Sequence changes in a minibinder against a DUF3299 domain-containing protein

The target was the DUF3299 domain-containing protein of Echinicola vietnamensis.

Target sequence: MIILLVPLVGSEQQSITWESLKDVTFTDRYSREVNAYYYFPRFGQSVKDLDGEVVEISGFMLPIAPEEDFYVLSENPFSSCFFCGSGGPESIIELEWGEAGHGRFKNDDYVTVKGKLRLNQDDIYRCCYILENVVEVK

Starting minibinder: PPIPRRMLELLMLKMYLRARRRVHEQAERRPDDPEVIEELLERLDRLGRMLAAFFESEDESNDRETFEAFQEAVRELLDRIRELNEEDEEQ

Predicted starting complex, target first:
Amino acid sequence: MIILLVPLVGSEQQSITWESLKDVTFTDRYSREVNAYYYFPRFGQSVKDLDGEVVEISGFMLPIAPEEDFYVLSENPFSSCFFCGSGGPESIIELEWGEAGHGRFKNDDYVTVKGKLRLNQDDIYRCCYILENVVEVK
Amino acid sequence: PPIPRRMLELLMLKMYLRARRRVHEQAERRPDDPEVIEELLERLDRLGRMLAAFFESEDESNDRETFEAFQEAVRELLDRIRELNEEDEEQ
Repeated sequence: MIILLVPLVGSEQQSITWESLKDVTFTDRYSREVNAYYYFPRFGQSVKDLDGEVVEISGFMLPIAPEEDFYVLSENPFSSCFFCGSGGPESIIELEWGEAGHGRFKNDDYVTVKGKLRLNQDDIYRCCYILENVVEVK
Repeated sequence: PPIPRRMLELLMLKMYLRARRRVHEQAERRPDDPEVIEELLERLDRLGRMLAAFFESEDESNDRETFEAFQEAVRELLDRIRELNEEDEEQ
């Protein structure tokens, strides 16, 4: 039996990487509601296993529309090569801030955040990955 | 490959859809203020044209600047909505 639950037993501090989020494919789907194509996610089992887990991940903060409280964490920085190479919708996470709120951010601030991962297949207004009740980890 | 541009398209579409939802909410809140709603709809239509032009453009050399200009236009619309709501609270 592992008795040494030293730092962070359970799901409260499950650190993930962007590689952990790559088990997803996308098909183009048309929405008559918004008259636009969107990426429909088909999640693989390894990301489904993360759904609902409290996770910690580091990336580049992008205040997409701060007036709408729309922030994303990105695998890649906006300033140097935002979506260079193979990056797709799996390379960003939409952030829902917790009740404590958040500080001010600039594009490409490199931060670590902690929150509950939610897989979003159906809400076209939001990213396919969402972190809920997010806090910045200092 | 065109994948990186498609990410900018995705984010711009999400900004547009969120802004459209906010304008529609204002229209429901202000049935007696058609002049304000017309203003907001004109700003939203400009965003829609910027989005369509971006989707149709094949020249990626200015994609970052175009994305930032779109962000600014969205911010201006959302700021206008905030100002309208603050005026109501002060009345």

All structures and binding outcomes below were computed, and none was measured experimentally.

Candidate 1. The changes were p.Met7Leu+p.Arg20Trp, in the binder's first helix. Met7 had rested on target Gly88, Pro89 and Ile92, while Arg20 grazed target Glu33, Val34 and Tyr125. Predicted binding worsened, and the starting sequence remained the working design. Leu7 kept only Ile92, and Trp20 lay against Val34. Branched leucine may have followed the target's glycine-rich loop less well than flexible methionine, but the changes were not tested apart.

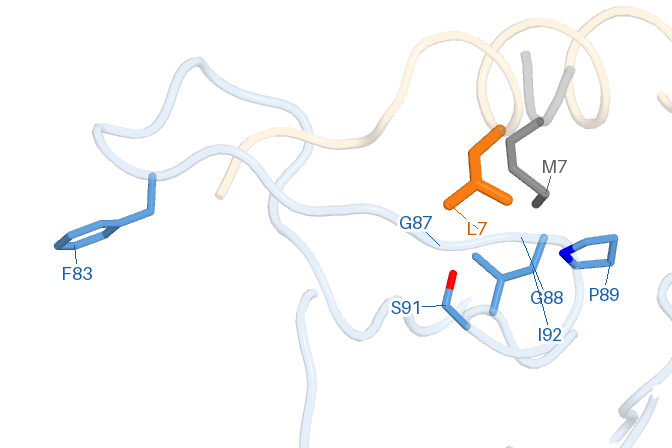
Close-up of p.Met7Leu with target Gly88, Pro89 and Ile92, showing the old side chain in gray, the new one in orange and target residues in blue. Here and below, any dashes link polar atoms that lie close in one sampled model; the text goes by what most predictions agree on, which may be fewer bonds.

Candidate 2. The change p.Pro4Ser replaced a proline in the binder's N-terminal loop that had touched target Phe83 and Cys84. Predicted binding to the target was improved, and Ser4 entered the working design. It lay along target Gly85 and Ser86 and hydrogen-bonded to the backbones of Ser86 and Gly87, while binder Pro2 reached target Cys81 and Cys84. Unlike proline, serine has a backbone NH and a hydroxyl, which probably suited the exposed backbone of this loop.

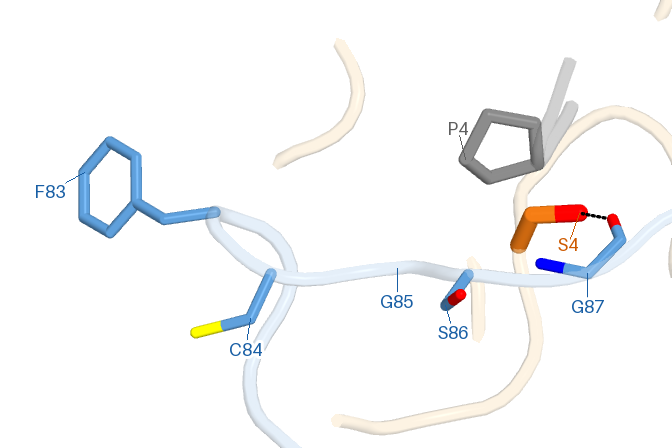
Close-up of p.Pro4Ser with target Phe83 through Gly87.

Candidate 3. In the same binder loop, Ile3 had contacted target Phe78 and shared a backbone hydrogen bond with Pro77. Introducing p.Ile3Leu gave a decline in predicted binding, and it was dropped. Leu3 kept those interactions and added target Leu62 and Asn76, although binder Lys14 lost contact with target Tyr125. The contacts did not clearly explain the decline.

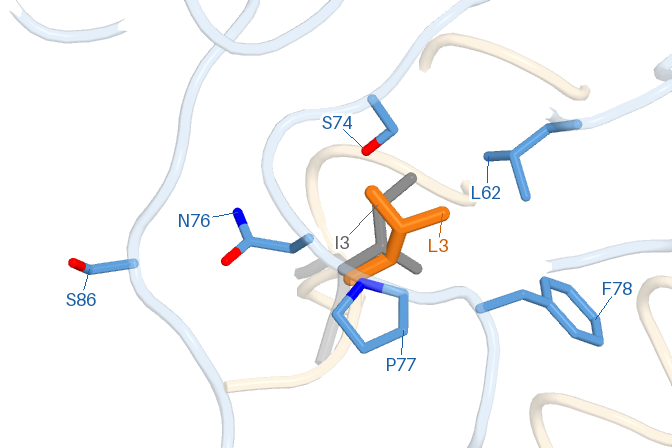
Close-up of p.Ile3Leu with target Leu62, Asn76, Pro77 and Phe78.

Candidate 4. The change p.Glu60Leu altered a binder loop residue that had only brushed target Phe82. The variant kept its predicted affinity and was not adopted. Leu60 met target Phe83 and other binder residues closed on Phe82, but Met7 lost target Gly87 and Lys14 lost Tyr125. The added hydrophobic contact may have been offset by these losses.

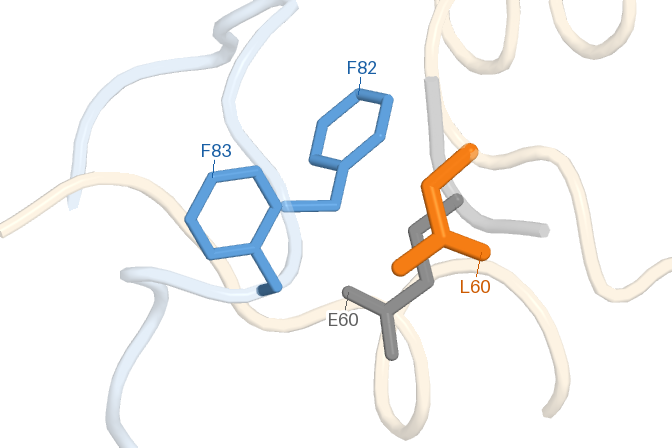
Close-up of p.Glu60Leu with target Phe82 and Phe83.

Candidate 5. The change p.Arg21Glu reversed the charge of a first-helix residue that had lain against target Tyr125. Of the working design and this variant, the better predicted binder was the working design, by a wide margin. The variant could not be placed reliably on the target. Arginine can lay its long, cationic side chain over an aromatic ring, an interaction that glutamate would probably not replace.

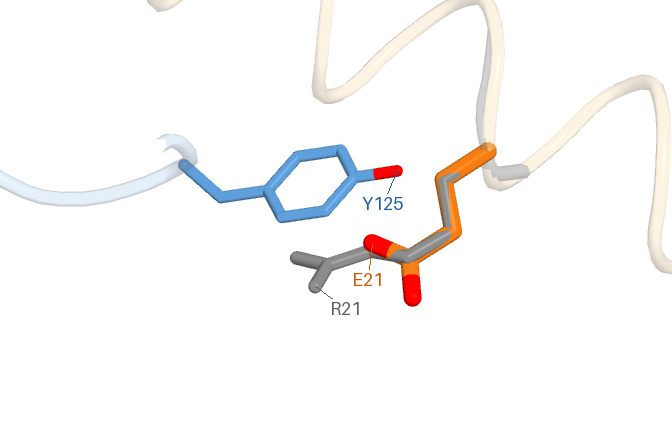
Close-up of p.Arg21Glu with target Tyr125, the variant overlaid on the earlier design's pose.

Candidate 6. The changes were p.Ile3Lys+p.Leu11Pro+p.Leu17His+p.Gln71Phe. On the target, Ile3 had engaged Pro77 and Phe78, Leu11 had touched Ile64 and Ile92, and Leu17 had touched Val34 and Tyr125. Gln71, in the third helix, had hydrogen-bonded to the backbones of target Pro63 and Ile64. Predicted binding worsened sharply, with no dependable bound arrangement, and the set was discarded. Proline could have disrupted the first helix, and phenylalanine cannot make glutamine's side-chain hydrogen bonds, but no single cause was isolated.

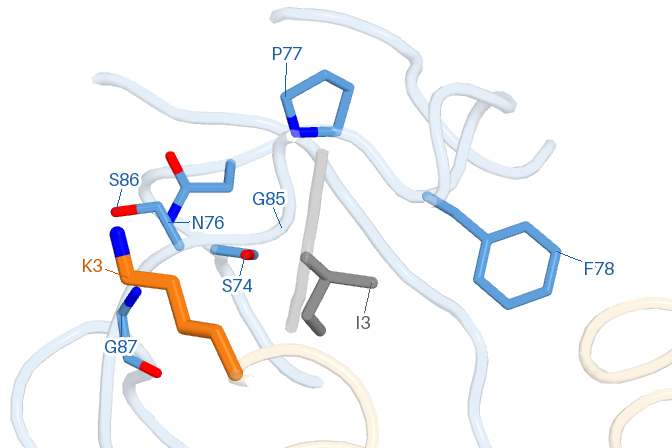
Close-up of p.Ile3Lys with target Asn76, Pro77 and Phe78, the variant overlaid on the earlier design's pose.

Candidate 7. The change p.Arg21Val put a short hydrophobic residue in place of the arginine beside target Tyr125. Predicted binding was severely impaired, and Arg21 stayed. The bound position was again uncertain. Since neutral valine fared poorly like glutamate, the likely cause was the loss of arginine's reach or positive charge, and not simply the arrival of an acid.

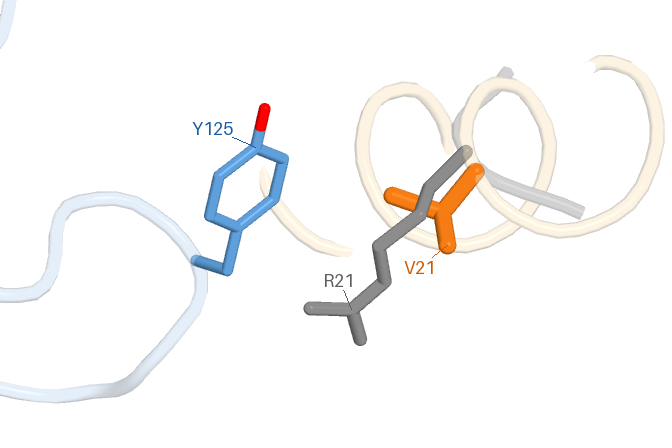
Close-up of p.Arg21Val with target Tyr125.

Candidate 8. The changes were p.Arg18Ile+p.Asp79His. Arg18, in the first helix, had formed a salt bridge with target Glu94, hydrogen-bonded to the Tyr125 backbone and touched Phe70, despite the like charge of nearby Arg126. Asp79, in the third helix, had skimmed target Glu67. Introducing the pair gave a large decline in predicted binding, and neither was kept. Ile18 touched target Glu68 and Phe70 without any polar bond, and His79 had no stable partner. The binder shifted, and Ile3 lost its backbone bond to target Pro77. Losing a charged anchor at position 18 was a plausible, though unisolated, cause.

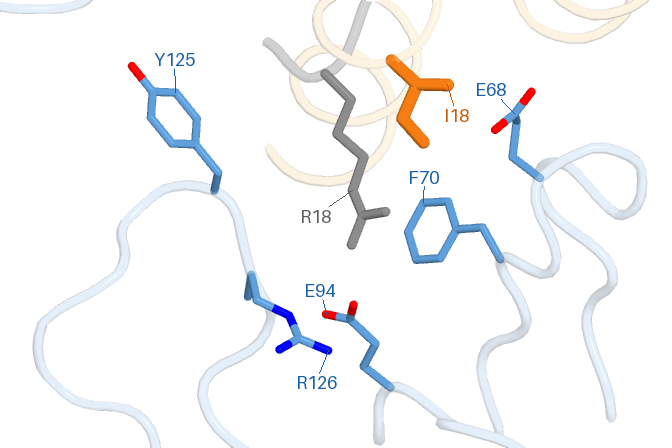
Close-up of p.Arg18Ile with target Glu68, Phe70, Glu94, Tyr125 and Arg126.

Candidate 9. The changes were p.Leu17Asn+p.Arg18Lys+p.Arg20His+p.Arg82Leu. Leu17 had covered target Val34 and Tyr125, Arg18 had engaged target Phe70, Glu94 and Tyr125, and Arg20 had touched Val34 and hydrogen-bonded to its backbone. Binder Arg82 had made no lasting contact. The variant lost much of its predicted affinity and was set aside. No trustworthy complex emerged. Polar asparagine may have suited the hydrophobic patch under position 17 poorly, but the other changes could also have contributed.

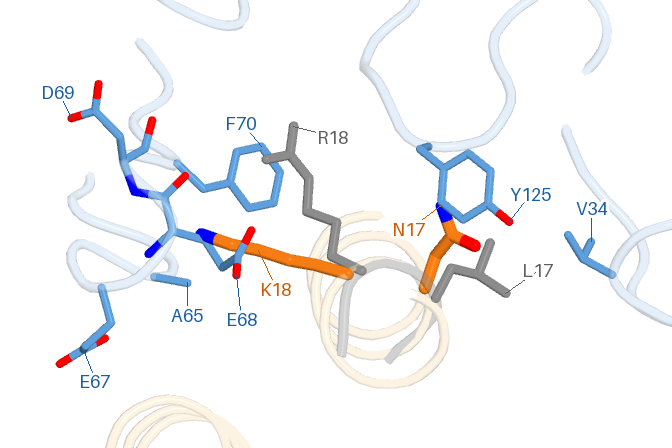
Close-up of p.Arg18Lys and p.Leu17Asn with target Val34, Glu68, Phe70 and Tyr125, the variant overlaid on the earlier design's pose.

Candidate 10. The changes were p.Arg6Glu+p.Glu60Pro. Arg6, early in the first helix, had leaned on target Tyr39, and Glu60 had lain at the edge of target Phe82. Of the working design and this variant, the better predicted binder was the variant, so both changes were carried forward. Glu6 only grazed Tyr39 and Pro60 had no consistent partner, so contacts did not account for the gain. Glutamate near a helix N-terminus and proline in a loop might each have steadied the binder itself.

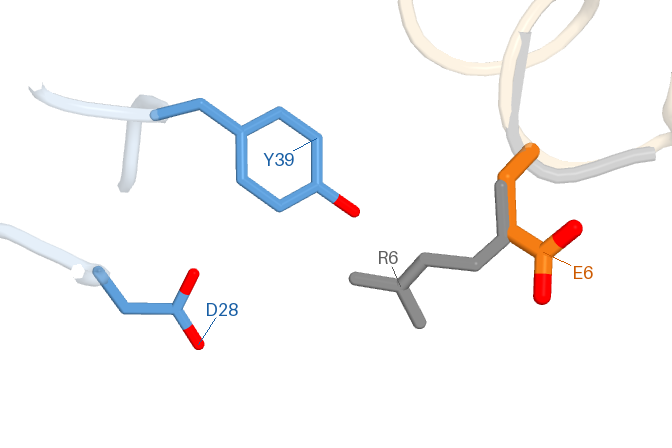
Close-up of p.Arg6Glu with target Asp28 and Tyr39.

Candidate 11. The changes p.Ile3Leu+p.Pro60Glu replaced the isoleucine beside target Pro77 and Phe78 and the loop proline, which lacked a regular target contact. Predicted binding worsened greatly, and both were rejected. Leu3 kept those partners and added target Leu62, while Glu60 made no persistent contact. Binder Pro1 and Pro2 lost their hold on target Ser86. Together with candidate 3, this suggested that leucine seated the N-terminal loop less well, although removing Pro60 may have added to the loss.

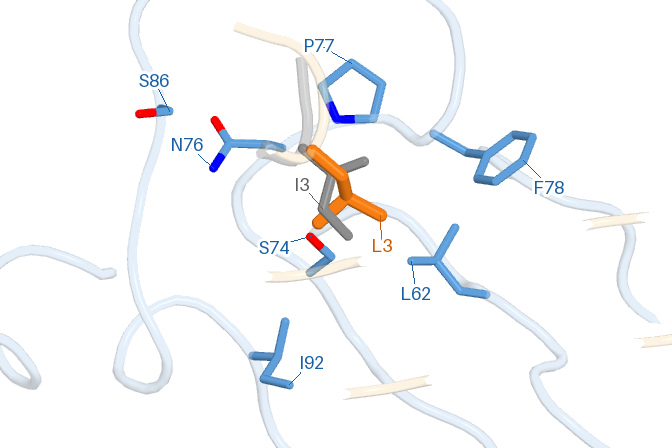
Close-up of p.Ile3Leu with target Leu62, Pro77, Phe78 and Ser86.

Candidate 12. The change p.Pro1Ser replaced the binder's first residue, which had rested on target Ser86. Predicted binding was preserved, and the working design stood. Ser1 sat loosely near target Asn76, Pro77, Cys84 and Ser86, while binder Ile3 and Asp63 picked up target Phe82. The chain end probably contributed little in this setting.

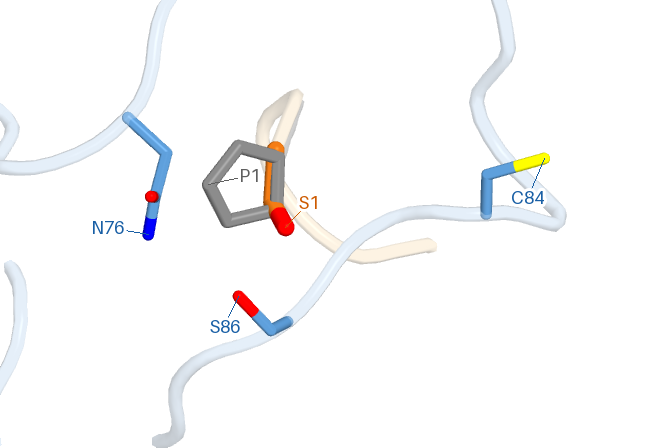
Close-up of p.Pro1Ser with target Asn76, Cys84 and Ser86.

Candidate 13. The changes were p.Pro1Ser+p.Pro2Gly+p.Met7Thr+p.Leu10Tyr. Pro1 had touched target Ser86, and Pro2 had contacted target Cys81, Cys84 and Gly85 and bonded to the Ser86 backbone. In the first helix, Met7 had lain on target Gly88 and Pro89, and Leu10 on Tyr39 and Pro89. Introducing the set gave an improvement in predicted binding, and it became the working design. Ser1 hydrogen-bonded to Ser86, and Gly2 kept the backbone bond. Thr7 hydrogen-bonded to the target backbone at Gly87 and Gly88 and touched Ile92. Tyr10 kept leucine's partners, reached target Ile92 and Cys127, and hydrogen-bonded to the Cys128 backbone. Hydroxyls pairing with exposed backbone probably helped, but no change could be credited individually, and Ser1 alone had been neutral.

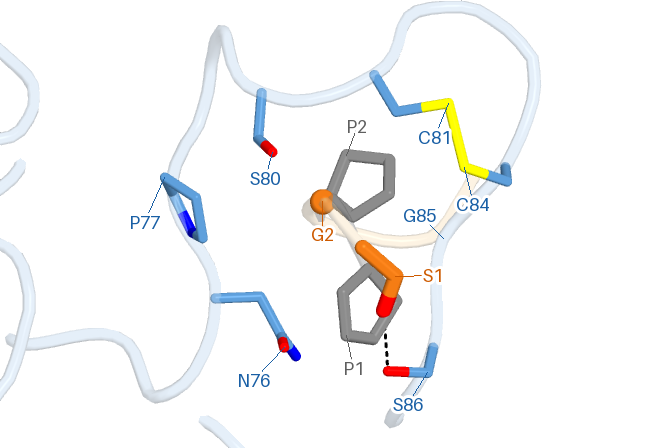
Close-up of p.Pro2Gly and p.Pro1Ser with target Cys81, Cys84, Gly85 and Ser86.

Candidate 14. The changes were p.Arg18Phe+p.Arg22Lys+p.Phe67Leu+p.Arg75Gln. Arg18 had formed salt bridges with target Glu68 and Glu94, and Arg22 had also paired with Glu68. In the third helix, Phe67 had touched target Phe78, and Arg75 had touched target Glu67. The variant lost predicted affinity and was not retained. Phe18 lay against Glu68 and Phe70 without the salt bridges or the bond to the Tyr125 backbone. Lys22 and Gln75 disengaged, while Leu67 touched target Phe78 and Phe82. Weaker pairing with the target's acidic patch was a likely explanation, though the changes were not separated.

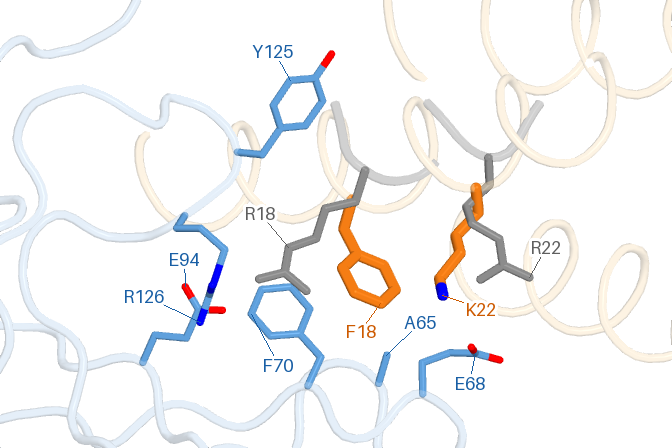
Close-up of p.Arg18Phe and p.Arg22Lys with target Glu68, Phe70, Glu94 and Tyr125.

Candidate 15. The changes were p.Glu6Val+p.Ser61Thr. Glu6 now lay against target Tyr39, and binder loop residue Ser61 had lightly touched target Phe83. Of the working design and this variant, neither was the better predicted binder, so the working design was kept. Val6 also contacted Tyr39, and Thr61 just reached target Phe82. Both positions appeared peripheral enough to accept these replacements.

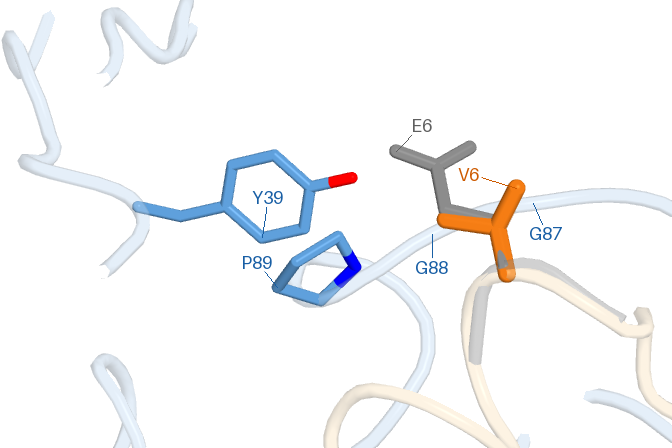
Close-up of p.Glu6Val with target Tyr39, Gly87, Gly88 and Pro89.

Candidate 16. The change p.Arg18Lys replaced the arginine that engaged target Glu68, Phe70, Glu94 and Tyr125. Predicted binding held, and the change was not taken up. Lys18 lost the Glu68 salt bridge but kept the one to Glu94, the Phe70 contact and the bond to the Tyr125 backbone. A long cationic side chain thus seemed sufficient, and the loss in candidate 9 more probably involved its other changes.

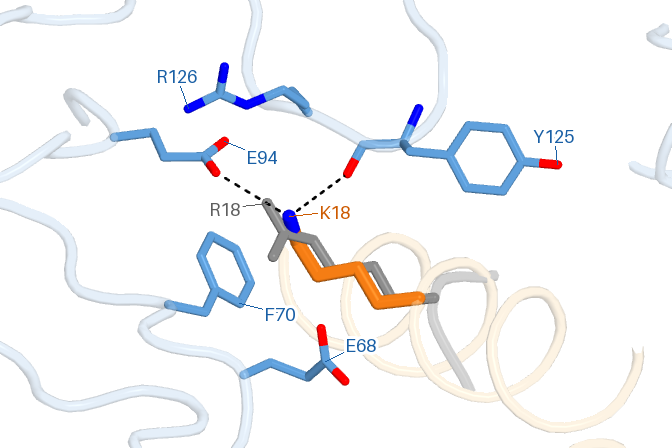
Close-up of p.Arg18Lys with target Glu68, Phe70, Glu94, Tyr125 and Arg126.

The best design overall was candidate 13, which differed from the start by p.Pro1Ser+p.Pro2Gly+p.Pro4Ser+p.Arg6Glu+p.Met7Thr+p.Leu10Tyr+p.Glu60Pro. It was predicted to bind far better than the starting minibinder, with a confidently modelled interface.

Final sequence: SGISRETLEYLMLKMYLRARRRVHEQAERRPDDPEVIEELLERLDRLGRMLAAFFESEDPSNDRETFEAFQEAVRELLDRIRELNEEDEEQ

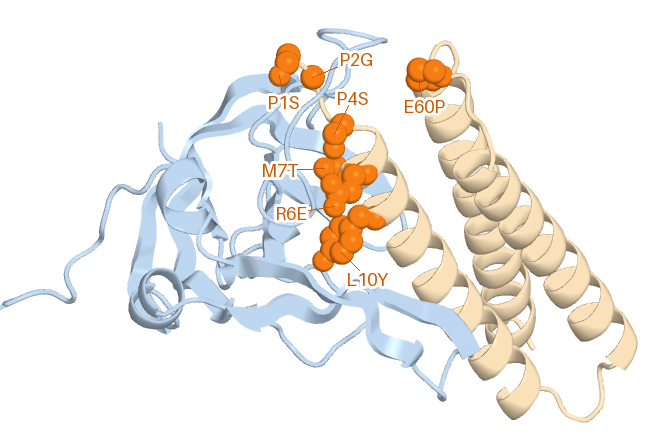
The final complex, with the target in pale blue, the binder in pale orange and side chains that differ from the start as orange spheres.

Against this target, the predictions favored hydrogen bonding to the loop from Ser86 to Gly88. The clearest support was for serine over proline at binder position 4, while Ser1, Gly2, Thr7 and the aromatic Tyr10 were favored as a group. Hydrophobic Ile3, Leu11, Met15 and Leu17 covered target Phe78, Ile64, Phe70 and Val34, and the third helix added Phe67 against Phe78 and Gln71 against the Pro63 and Ile64 backbone. The predictions also favored arginine at binder position 21 beside target Tyr125, and arginine or lysine at position 18 facing target Glu94. Binder positions 6, 60 and 61 tolerated some variation, although Glu6 and Pro60 were favored together over the original pair. The changes to avoid were leucine at position 3 and glutamate or valine at position 21. On the weaker evidence of combined changes, so were uncharged residues at position 18, polar residues at position 17 and proline within the first helix.